# Nanobody replacements against a tetratricopeptide repeat protein

The target is a tetratricopeptide repeat-containing protein from *Salinibacillus kushneri*, possibly a single domain of it. The binding site is largely helical, mixing hydrophobic, polar and charged side chains.

Target sequence: MYALSFLGTFCLSLGQLDESISNYSRVIKLAEETNMLDIKASSLMGKGKVLFKKELYNESLLLTQESYEIFLSIGSDDYHLLLHNIASIKMKIGDIRESLKFFNKCLEYYEKHDMYFNKASLQVMNYTKN

Starting nanobody (VHH): DVQLVESGGGLVHPGGSLRLSCAASGRTLSILAMGWFRQAPGKDREFVAAIFWHAGITYYADSVQGRFTISRDNDKNSVYLQMNSLKPEDTAVYYCAAASNVRRVEDPDEYDYWGRGTQVTVSS

Modelled complex:
């Protein structure tokens, strides 16, 4: 699975879109058979990006939304990567109001994560001083 | 916009069963989650169950786990709530909800669209 995931990403960086889709599709199938939800979600996201580059926006949206739902369901922080991708796809299909909602959630994630990191660092300093 | 129509409510004796239905219509392509919430008189609206539309993953409140089952029918844009082993505490108005932008399916503030509700009464 990791080799096929690498080939999918590598083919995309070389602009070999159909081969990239094929490699991601094989990973998705294997991840389903082995119940590896994190790998399935990552490969759905990758395939969604390739479909976006091919301007197949409706198909891209379906896979990207499934990836988002899986990442949320397993408690993965990687869900935030899908916020940007969903927003970009919705912008292309003309759903501007929904696109802005997803962009704003993406900004909220970075603010919360940054504030959490700063808050945790401050709490550690307070404990060490005492 | 999305319109949600609930059906299947009614009066039932304790230990009985009911099946609620919610049909979605309108601009349904962006729905990520659908769920059920309930509100008893004088109480806050509480989460019952939800389903992620594309992944098919389900969530339940602790109070209904093992008794209630949420399911979907993609062809009919519908969700169902099978309620078994009903208790008087399950008496409430049940609301169907849908979200196009959700992180926490149990949070009612995350849901954009709501049905009118259907009454479920569990009484002797």
């Amino acid at each position: 699975m990791y080799a096929l995931s690498f080939l999918g990403t590598f083919c995309l960086s070389l602009g070999q879109l159909d081969e990239s889709i094929s490699n991601y599709s094989r990973v998705i199938k294997l991840a389903e058979e082995t119940n590896m939800l994190d790998i399935k979600a990552s490969s759905l996201m990758g395939k969604g990006k390739v479909l976006f580059k091919k301007e197949l926006y409706n198909e891209s949206l379906l896979l990207t939304q499934e990836s988002y739902e899986i990442f949320l369901s397993i408690g993965s922080d990687d869900y935030h990567l899908l916020l940007h991708n969903i927003a970009s796809i919705k912008m292309k299909i003309g759903d501007i109001r929904e696109s802005l909602k997803f962009f704003n959630k993406c900004l909220e994630y970075y603010e919360k994560h940054d504030m959490y990191f700063n808050k945790a660092s401050l709490q550690v300093m307070n404990y060490t001083k005492n | 916009d999305v319109q949600l129509v609930e059906s299947g409510g009614g009066l039932v004796h304790p230990g009985g069963s009911l099946r609620l239905s919610c049909a979605a219509s309108g601009r349904t392509l962006s729905i990520l989650a659908m769920g059920w919430f309930r509100q008893a008189p004088g109480k806050d609206r509480e989460f019952v169950a939800a389903i992620f539309w594309h992944a098919g993953i389900t969530y339940y409140a602790d109070s209904v786990q093992g008794r209630f089952t949420i399911s979907r029918d993609n062809d009919k844009n519908s969700v169902y709530l099978q309620m078994n082993s009903l208790k008087p505490e399950d008496t409430a108005v049940y609301y169907c909800a849908a979200a196009s932008n959700v992180r926490r399916v149990e949070d009612p503030d995350e849901y954009d669209y709501w049905g009118r509700g259907t009454q479920v009464t569990v009484s002797s």

Residues are numbered sequentially along each chain, without an antibody numbering scheme. All structures and outcomes here are computed predictions, untested by experiment. Each design is made from and compared with the best so far, called the working design.

## H54L

With H54L in place, the binder is predicted to bind less well. The binder's His54, in CDR2, hydrogen-bonds to the target's Gln65 and Glu69 and rests against Glu66. The leucine design has no reliable pose, perhaps because a hydrocarbon side chain cannot satisfy these polar neighbours. His54 stays.

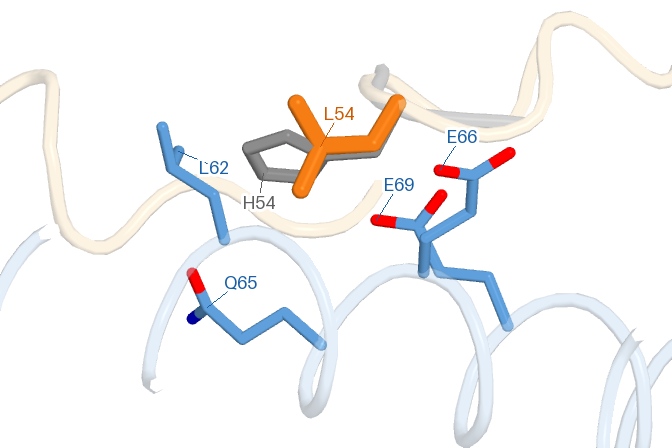
H54L near target Leu62, Gln65, Glu66 and Glu69, with the old side chain gray, the new one orange and target residues blue. Here and below, any dashes link polar atoms that lie close in one sampled model; the text follows the consensus of the predictions, so the two can differ.

## H54E

With H54E introduced, predicted affinity falls sharply. No dependable pose emerges, but repulsion is a likely cause, since the replacement puts a carboxylate where histidine meets the target's Glu66 and Glu69. It is dropped.

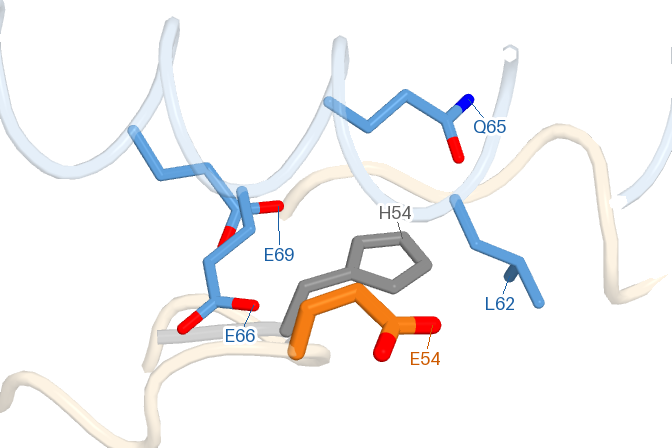
H54E, overlaid on the earlier pose, near target Gln65, Glu66 and Glu69.

## L32I

For L32I, the model expects binding to hold. Leu32, in CDR1, lies against the target's Gln65, Tyr68 and Phe102. Isoleucine, equally large and nonpolar, keeps these contacts and also reaches Glu69. With no clear gain, leucine remains.

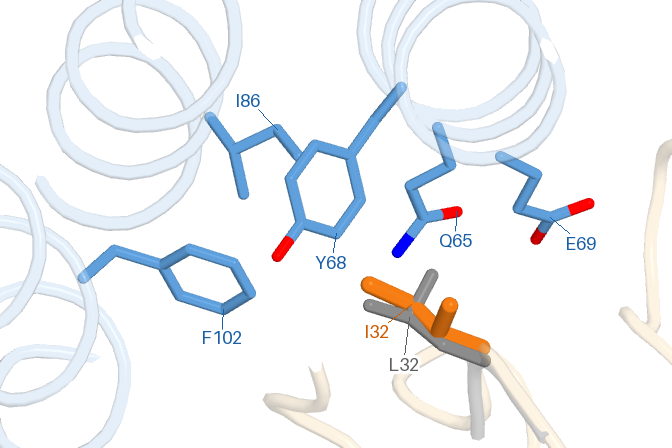
L32I near target Gln65, Tyr68, Glu69 and Phe102.

## F52V

Carrying F52V, the binder is predicted to be much weaker than the working design. Phe52, in CDR2, covers the target's Glu69 and Leu72. Valine probably offers too little surface to replace the ring, and the complex cannot be placed with confidence. The replacement is discarded.

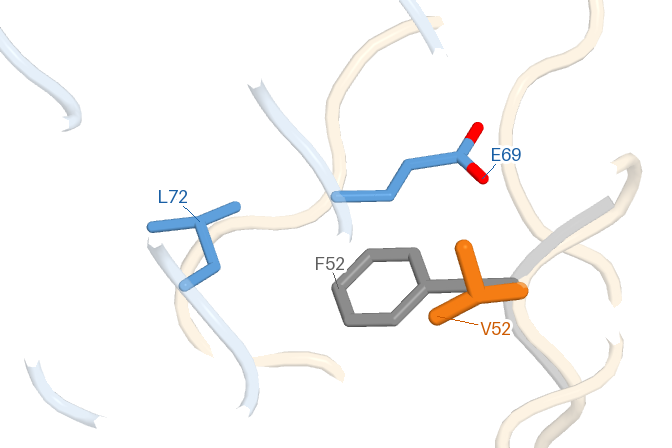
F52V, overlaid on the earlier pose, near target Glu69 and Leu72.

## R103Q

With R103Q in place, modelled binding is far worse. Arg103, in CDR3, leans on the target's Tyr79, while the glutamine design finds no convincing pose. Lost packing may contribute, though the contacts do not explain so large a drop. Arginine stays.

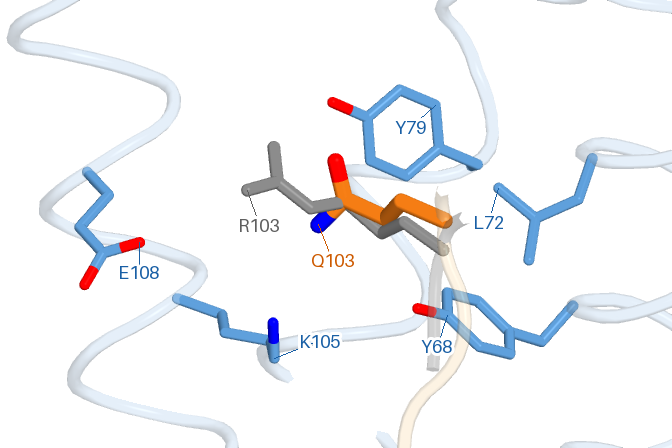
R103Q, overlaid on the earlier pose, near target Leu72, Tyr79 and Lys105.

## S100V

With S100V introduced, predicted affinity rises. Ser100, in CDR3, hydrogen-bonds to the target's Glu98, whereas valine only grazes Glu98 and Phe102. These light contacts hardly account for the gain, but the hydrogen bond appears dispensable. S100V enters the working design.

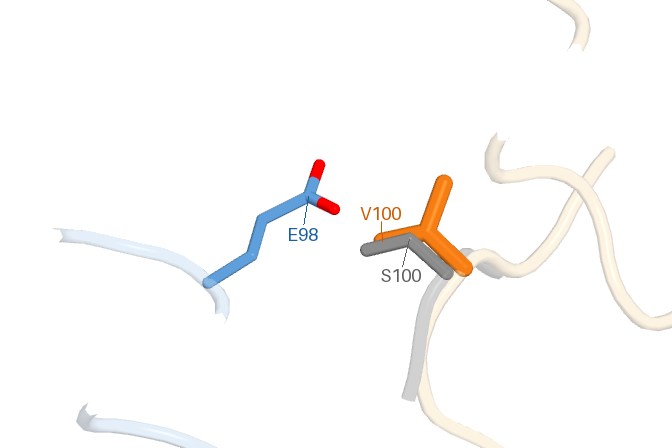
S100V beside target Glu98.

## V102I

For V102I, the model expects about the same binding. This CDR3 residue hydrogen-bonds to the target's Tyr68 through its backbone, before and after the replacement, which may be why an extra carbon matters little. The binder keeps Val102.

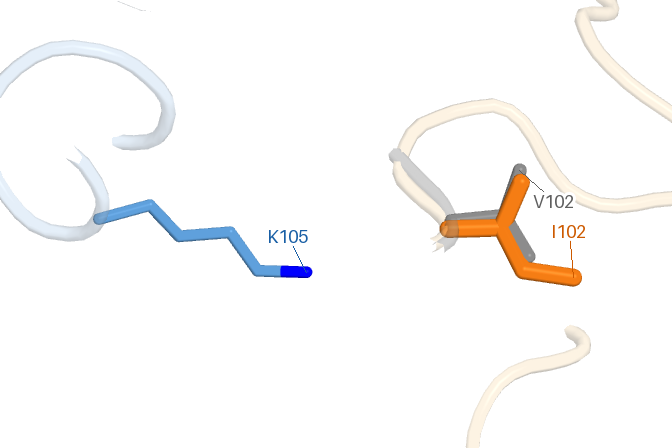
V102I near target Lys105.

## H54R

Carrying H54R, the binder is predicted to be stronger than the working design. Arginine loses histidine's side-chain bond to the target's Glu69 but keeps the backbone bond there and the hydrogen bond to Gln65. It also extends the packing to Leu62. The binder's Leu29 and Trp53 gain backbone hydrogen bonds to the target's Gln65 and Glu69, respectively.

A long hydrogen-bond donor plausibly suits this acidic patch, although no salt bridge appears. H54R is carried forward.

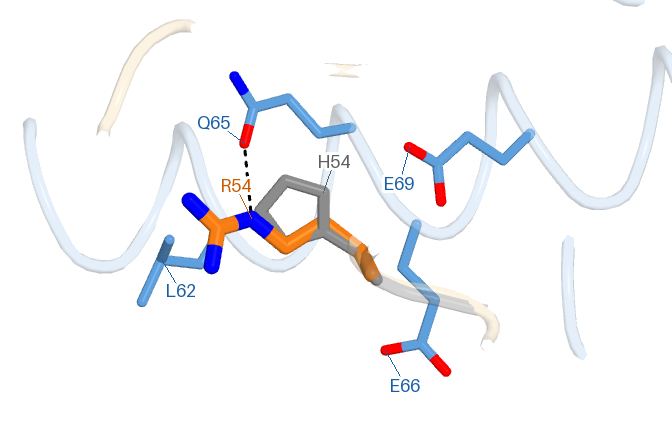
H54R near target Leu62, Gln65, Glu66 and Glu69.

## F52W

With F52W in place, the binder is predicted to bind better. Tryptophan meets the same target residues, Glu69 and Leu72, presumably covering them more fully. CDR1 also gains contacts: Leu29 with the target's Asn58, Leu32 with Glu69, and Ser30 with Gln65 through a backbone hydrogen bond. The binder's Arg54 lets go of Gln65. F52W is kept.

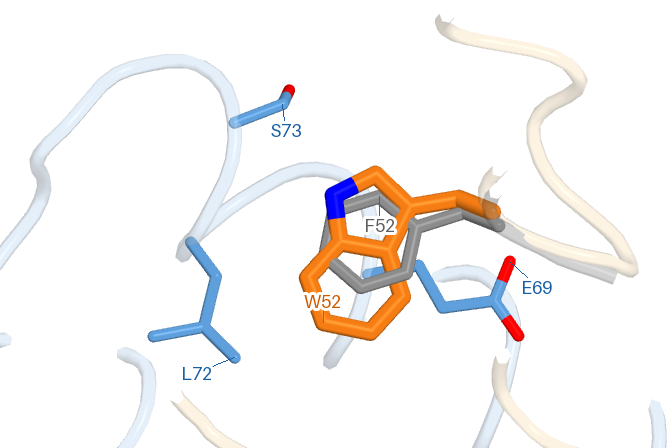
F52W near target Glu69, Leu72 and Ser73.

## Y59R

With Y59R introduced, computed affinity drops steeply. Tyr59, in CDR2, only brushes the target's Ser73, while arginine hydrogen-bonds to that residue's backbone. The binder's Trp52 and Ile57 gain packing, but its Leu29 loses the target's Asn58, Leu62 and Gln65. The binder may be shifting toward one edge of the site at the expense of the other. Tyr59 stays.

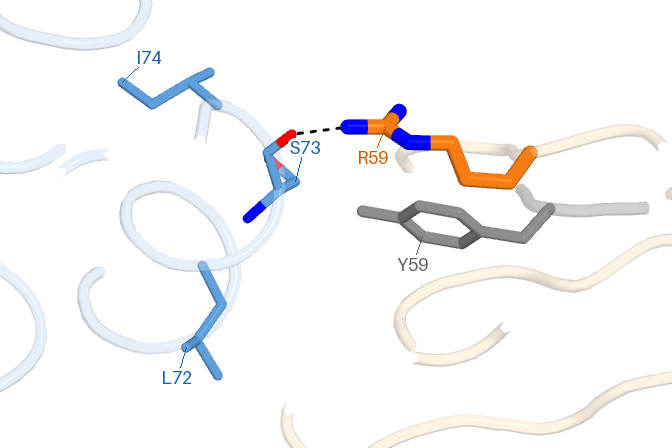
Y59R near target Leu72, Ser73 and Ile74.

## S30G/R103E

For S30G/R103E, the model expects binding to rise. In CDR1, glycine gives up Ser30's hydrogen bonds to the target's Gln65 and Lys90, and nearby Leu32 loses contact with the target's Phe102. In CDR3, glutamate loses Arg103's hydrogen bond to the target's Tyr79, still packs against Leu72 and Tyr79, and forms a salt bridge with Lys105.

That charge pairing is an attractive explanation, especially as neutral glutamine fares so poorly in the earlier background. However, neither replacement is tested alone, so neither can take the credit. Both join the working design.

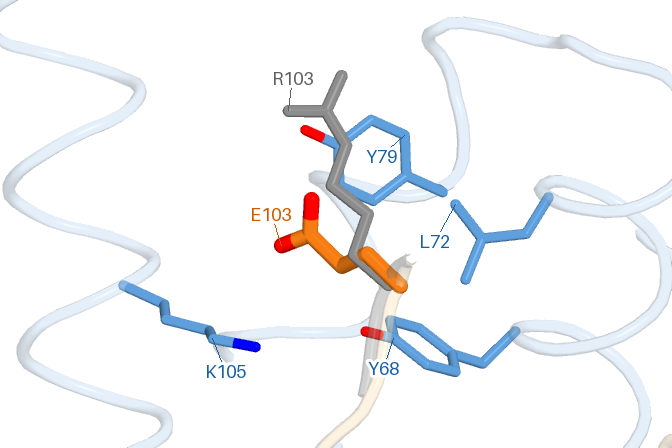
R103E near target Tyr68, Leu72, Tyr79 and Lys105.

## R54N

Carrying R54N, the binder is predicted to be about as strong as the working design. Asparagine loses arginine's reach to the target's Leu62 but adds packing against Gln65 and a side-chain hydrogen bond to Glu69. A neutral donor thus seems to serve as well as a charged one. Arg54 remains.

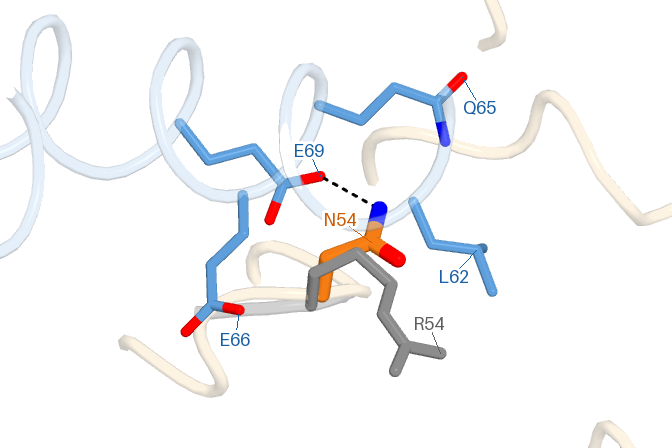
R54N near target Leu62, Gln65, Glu66 and Glu69.

## L29I/R54K

With L29I/R54K in place, the binder is predicted to bind worse. In CDR1, Ile29 keeps the target's Leu61 and picks up Asn58, but loses Leu62 and the backbone bond to Gln65. Lys54 preserves arginine's contacts and adds a hydrogen bond to Gln65, while the binder's Val100 loses its packing against the target's Glu98.

The losses at position 29 may matter, but the two effects cannot be separated. Neither replacement is kept.

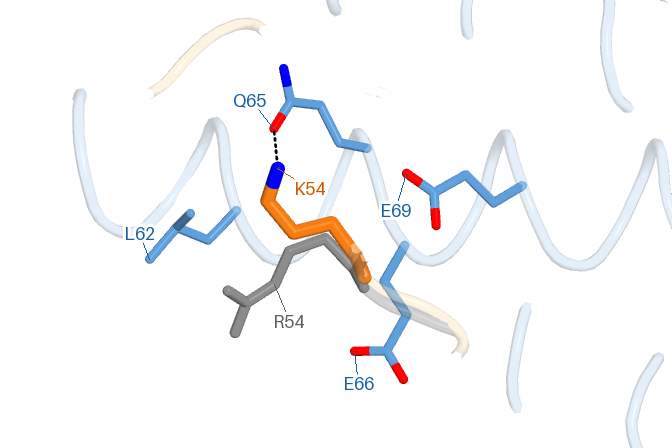
R54K near target Leu62, Gln65, Glu66 and Glu69.

## W52R

With W52R introduced, predicted affinity falls a long way. Arginine still touches the target's Glu69 and Leu72, and the binder's Arg54 and Asn101 gain contacts with the target's Gln65 and Tyr68, respectively. However, the binder's Leu29 loses its hold on the target's Leu61, Leu62 and Gln65. Taken with valine, this suggests that position 52 needs a broad aromatic face, for which length and charge are no substitute. Trp52 stays.

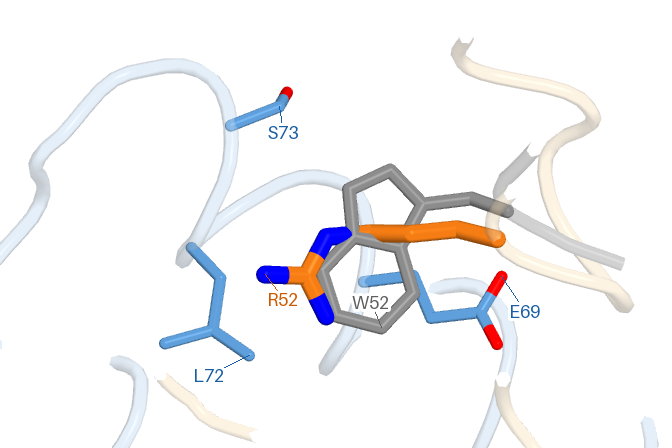
W52R near target Glu69, Leu72 and Ser73.

## R27Q

For R27Q, the model expects binding to hold steady. Arg27, in CDR1, forms a salt bridge with Asp95 in a target loop, while glutamine makes no lasting contact. The bridge seems to contribute little, as is common for charge pairs exposed to water. The working design retains Arg27.

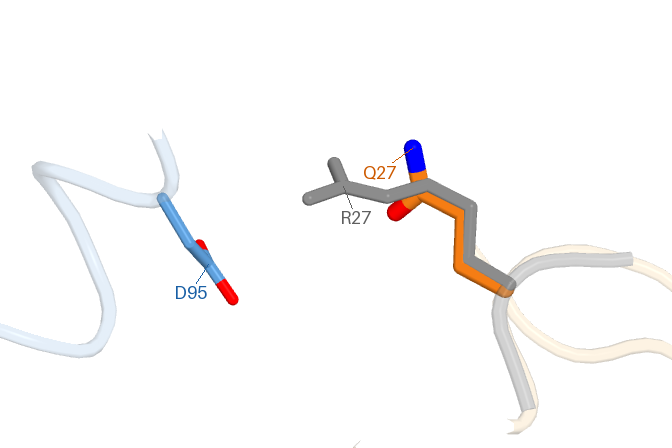
R27Q near target Asp95.

## L32K

Carrying L32K, the binder is predicted to be far weaker than the working design. Leu32 now sits against the target's Gln65, Tyr68 and Glu69, and the lysine design yields no trustworthy pose. Since isoleucine is tolerated, the likely problem is forcing a charge into a spot suited to nonpolar packing. Leucine stays.

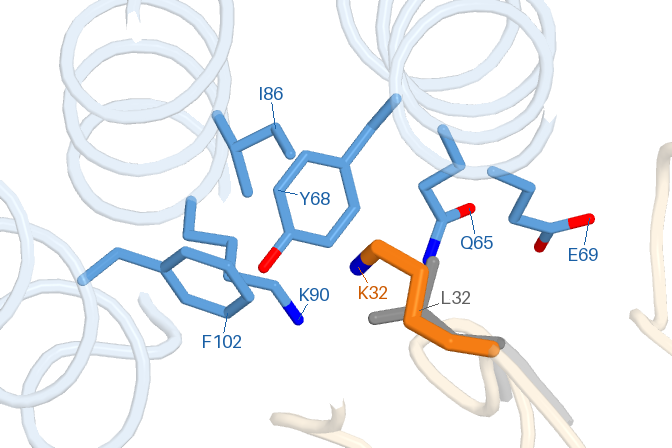
L32K near target Gln65, Tyr68, Glu69 and Lys90.

## L29A/E103D

With L29A/E103D in place, modelled binding is worse. The binder's Ala29 keeps the backbone bond to the target's Gln65 but no longer packs against Leu61 and Leu62. Its Asp103 keeps the salt bridge to the target's Lys105 and hydrogen-bonds to Tyr68, but loses Leu72 and Tyr79. In CDR3, Asn101 also loses packing against Lys105, and Val102 loses its backbone bond to Tyr68.

Both shorter side chains sacrifice packing, so either could be responsible. The pair is dropped.

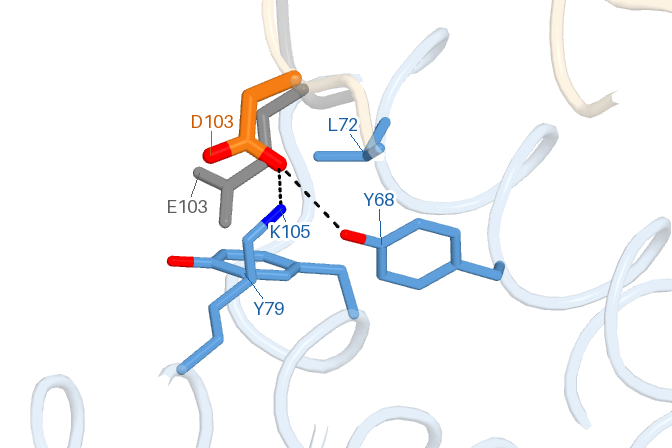
E103D near target Tyr68, Leu72, Tyr79 and Lys105.

## The resulting design

The best design overall carries S30G/F52W/H54R/S100V/R103E. It is predicted to bind far better than the starting nanobody, with a confidently modelled interface.

Final sequence: DVQLVESGGGLVHPGGSLRLSCAASGRTLGILAMGWFRQAPGKDREFVAAIWWRAGITYYADSVQGRFTISRDNDKNSVYLQMNSLKPEDTAVYYCAAAVNVERVEDPDEYDYWGRGTQVTVSS

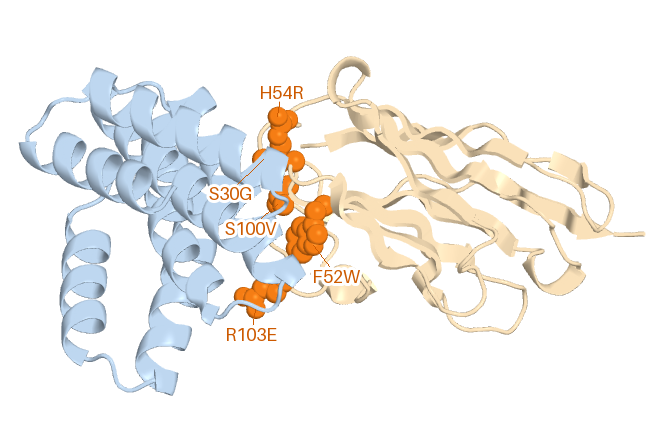
The whole final complex, with the target pale blue, the binder pale orange and side chains that differ from the start as orange spheres.

## What this target wants

In CDR2, the predictions favor a large aromatic at position 52, best of all tryptophan, over the target's Glu69 and Leu72. Position 54 suits a hydrogen-bond donor such as arginine or asparagine beside the target's Glu66 and Glu69. The binder's residues 53 to 55 also hold Glu69 through backbone hydrogen bonds.

In CDR1, they favor leucine or isoleucine at 32, against the target's Gln65 and Tyr68. Leu29 looks worth preserving, since its contacts with the target's leucines recede in several designs predicted to be weaker, though it is never replaced alone.

In CDR3, they favor valine over serine at 100. Glutamate at 103, supported only together with Gly30, both packs against the target's Leu72 and Tyr79 and pairs with Lys105. Binder positions 27 and 102 tolerate the replacements tried.

The predictions argue against lysine at 32, valine or arginine at 52, leucine and especially glutamate at 54, arginine at 59, and glutamine at 103.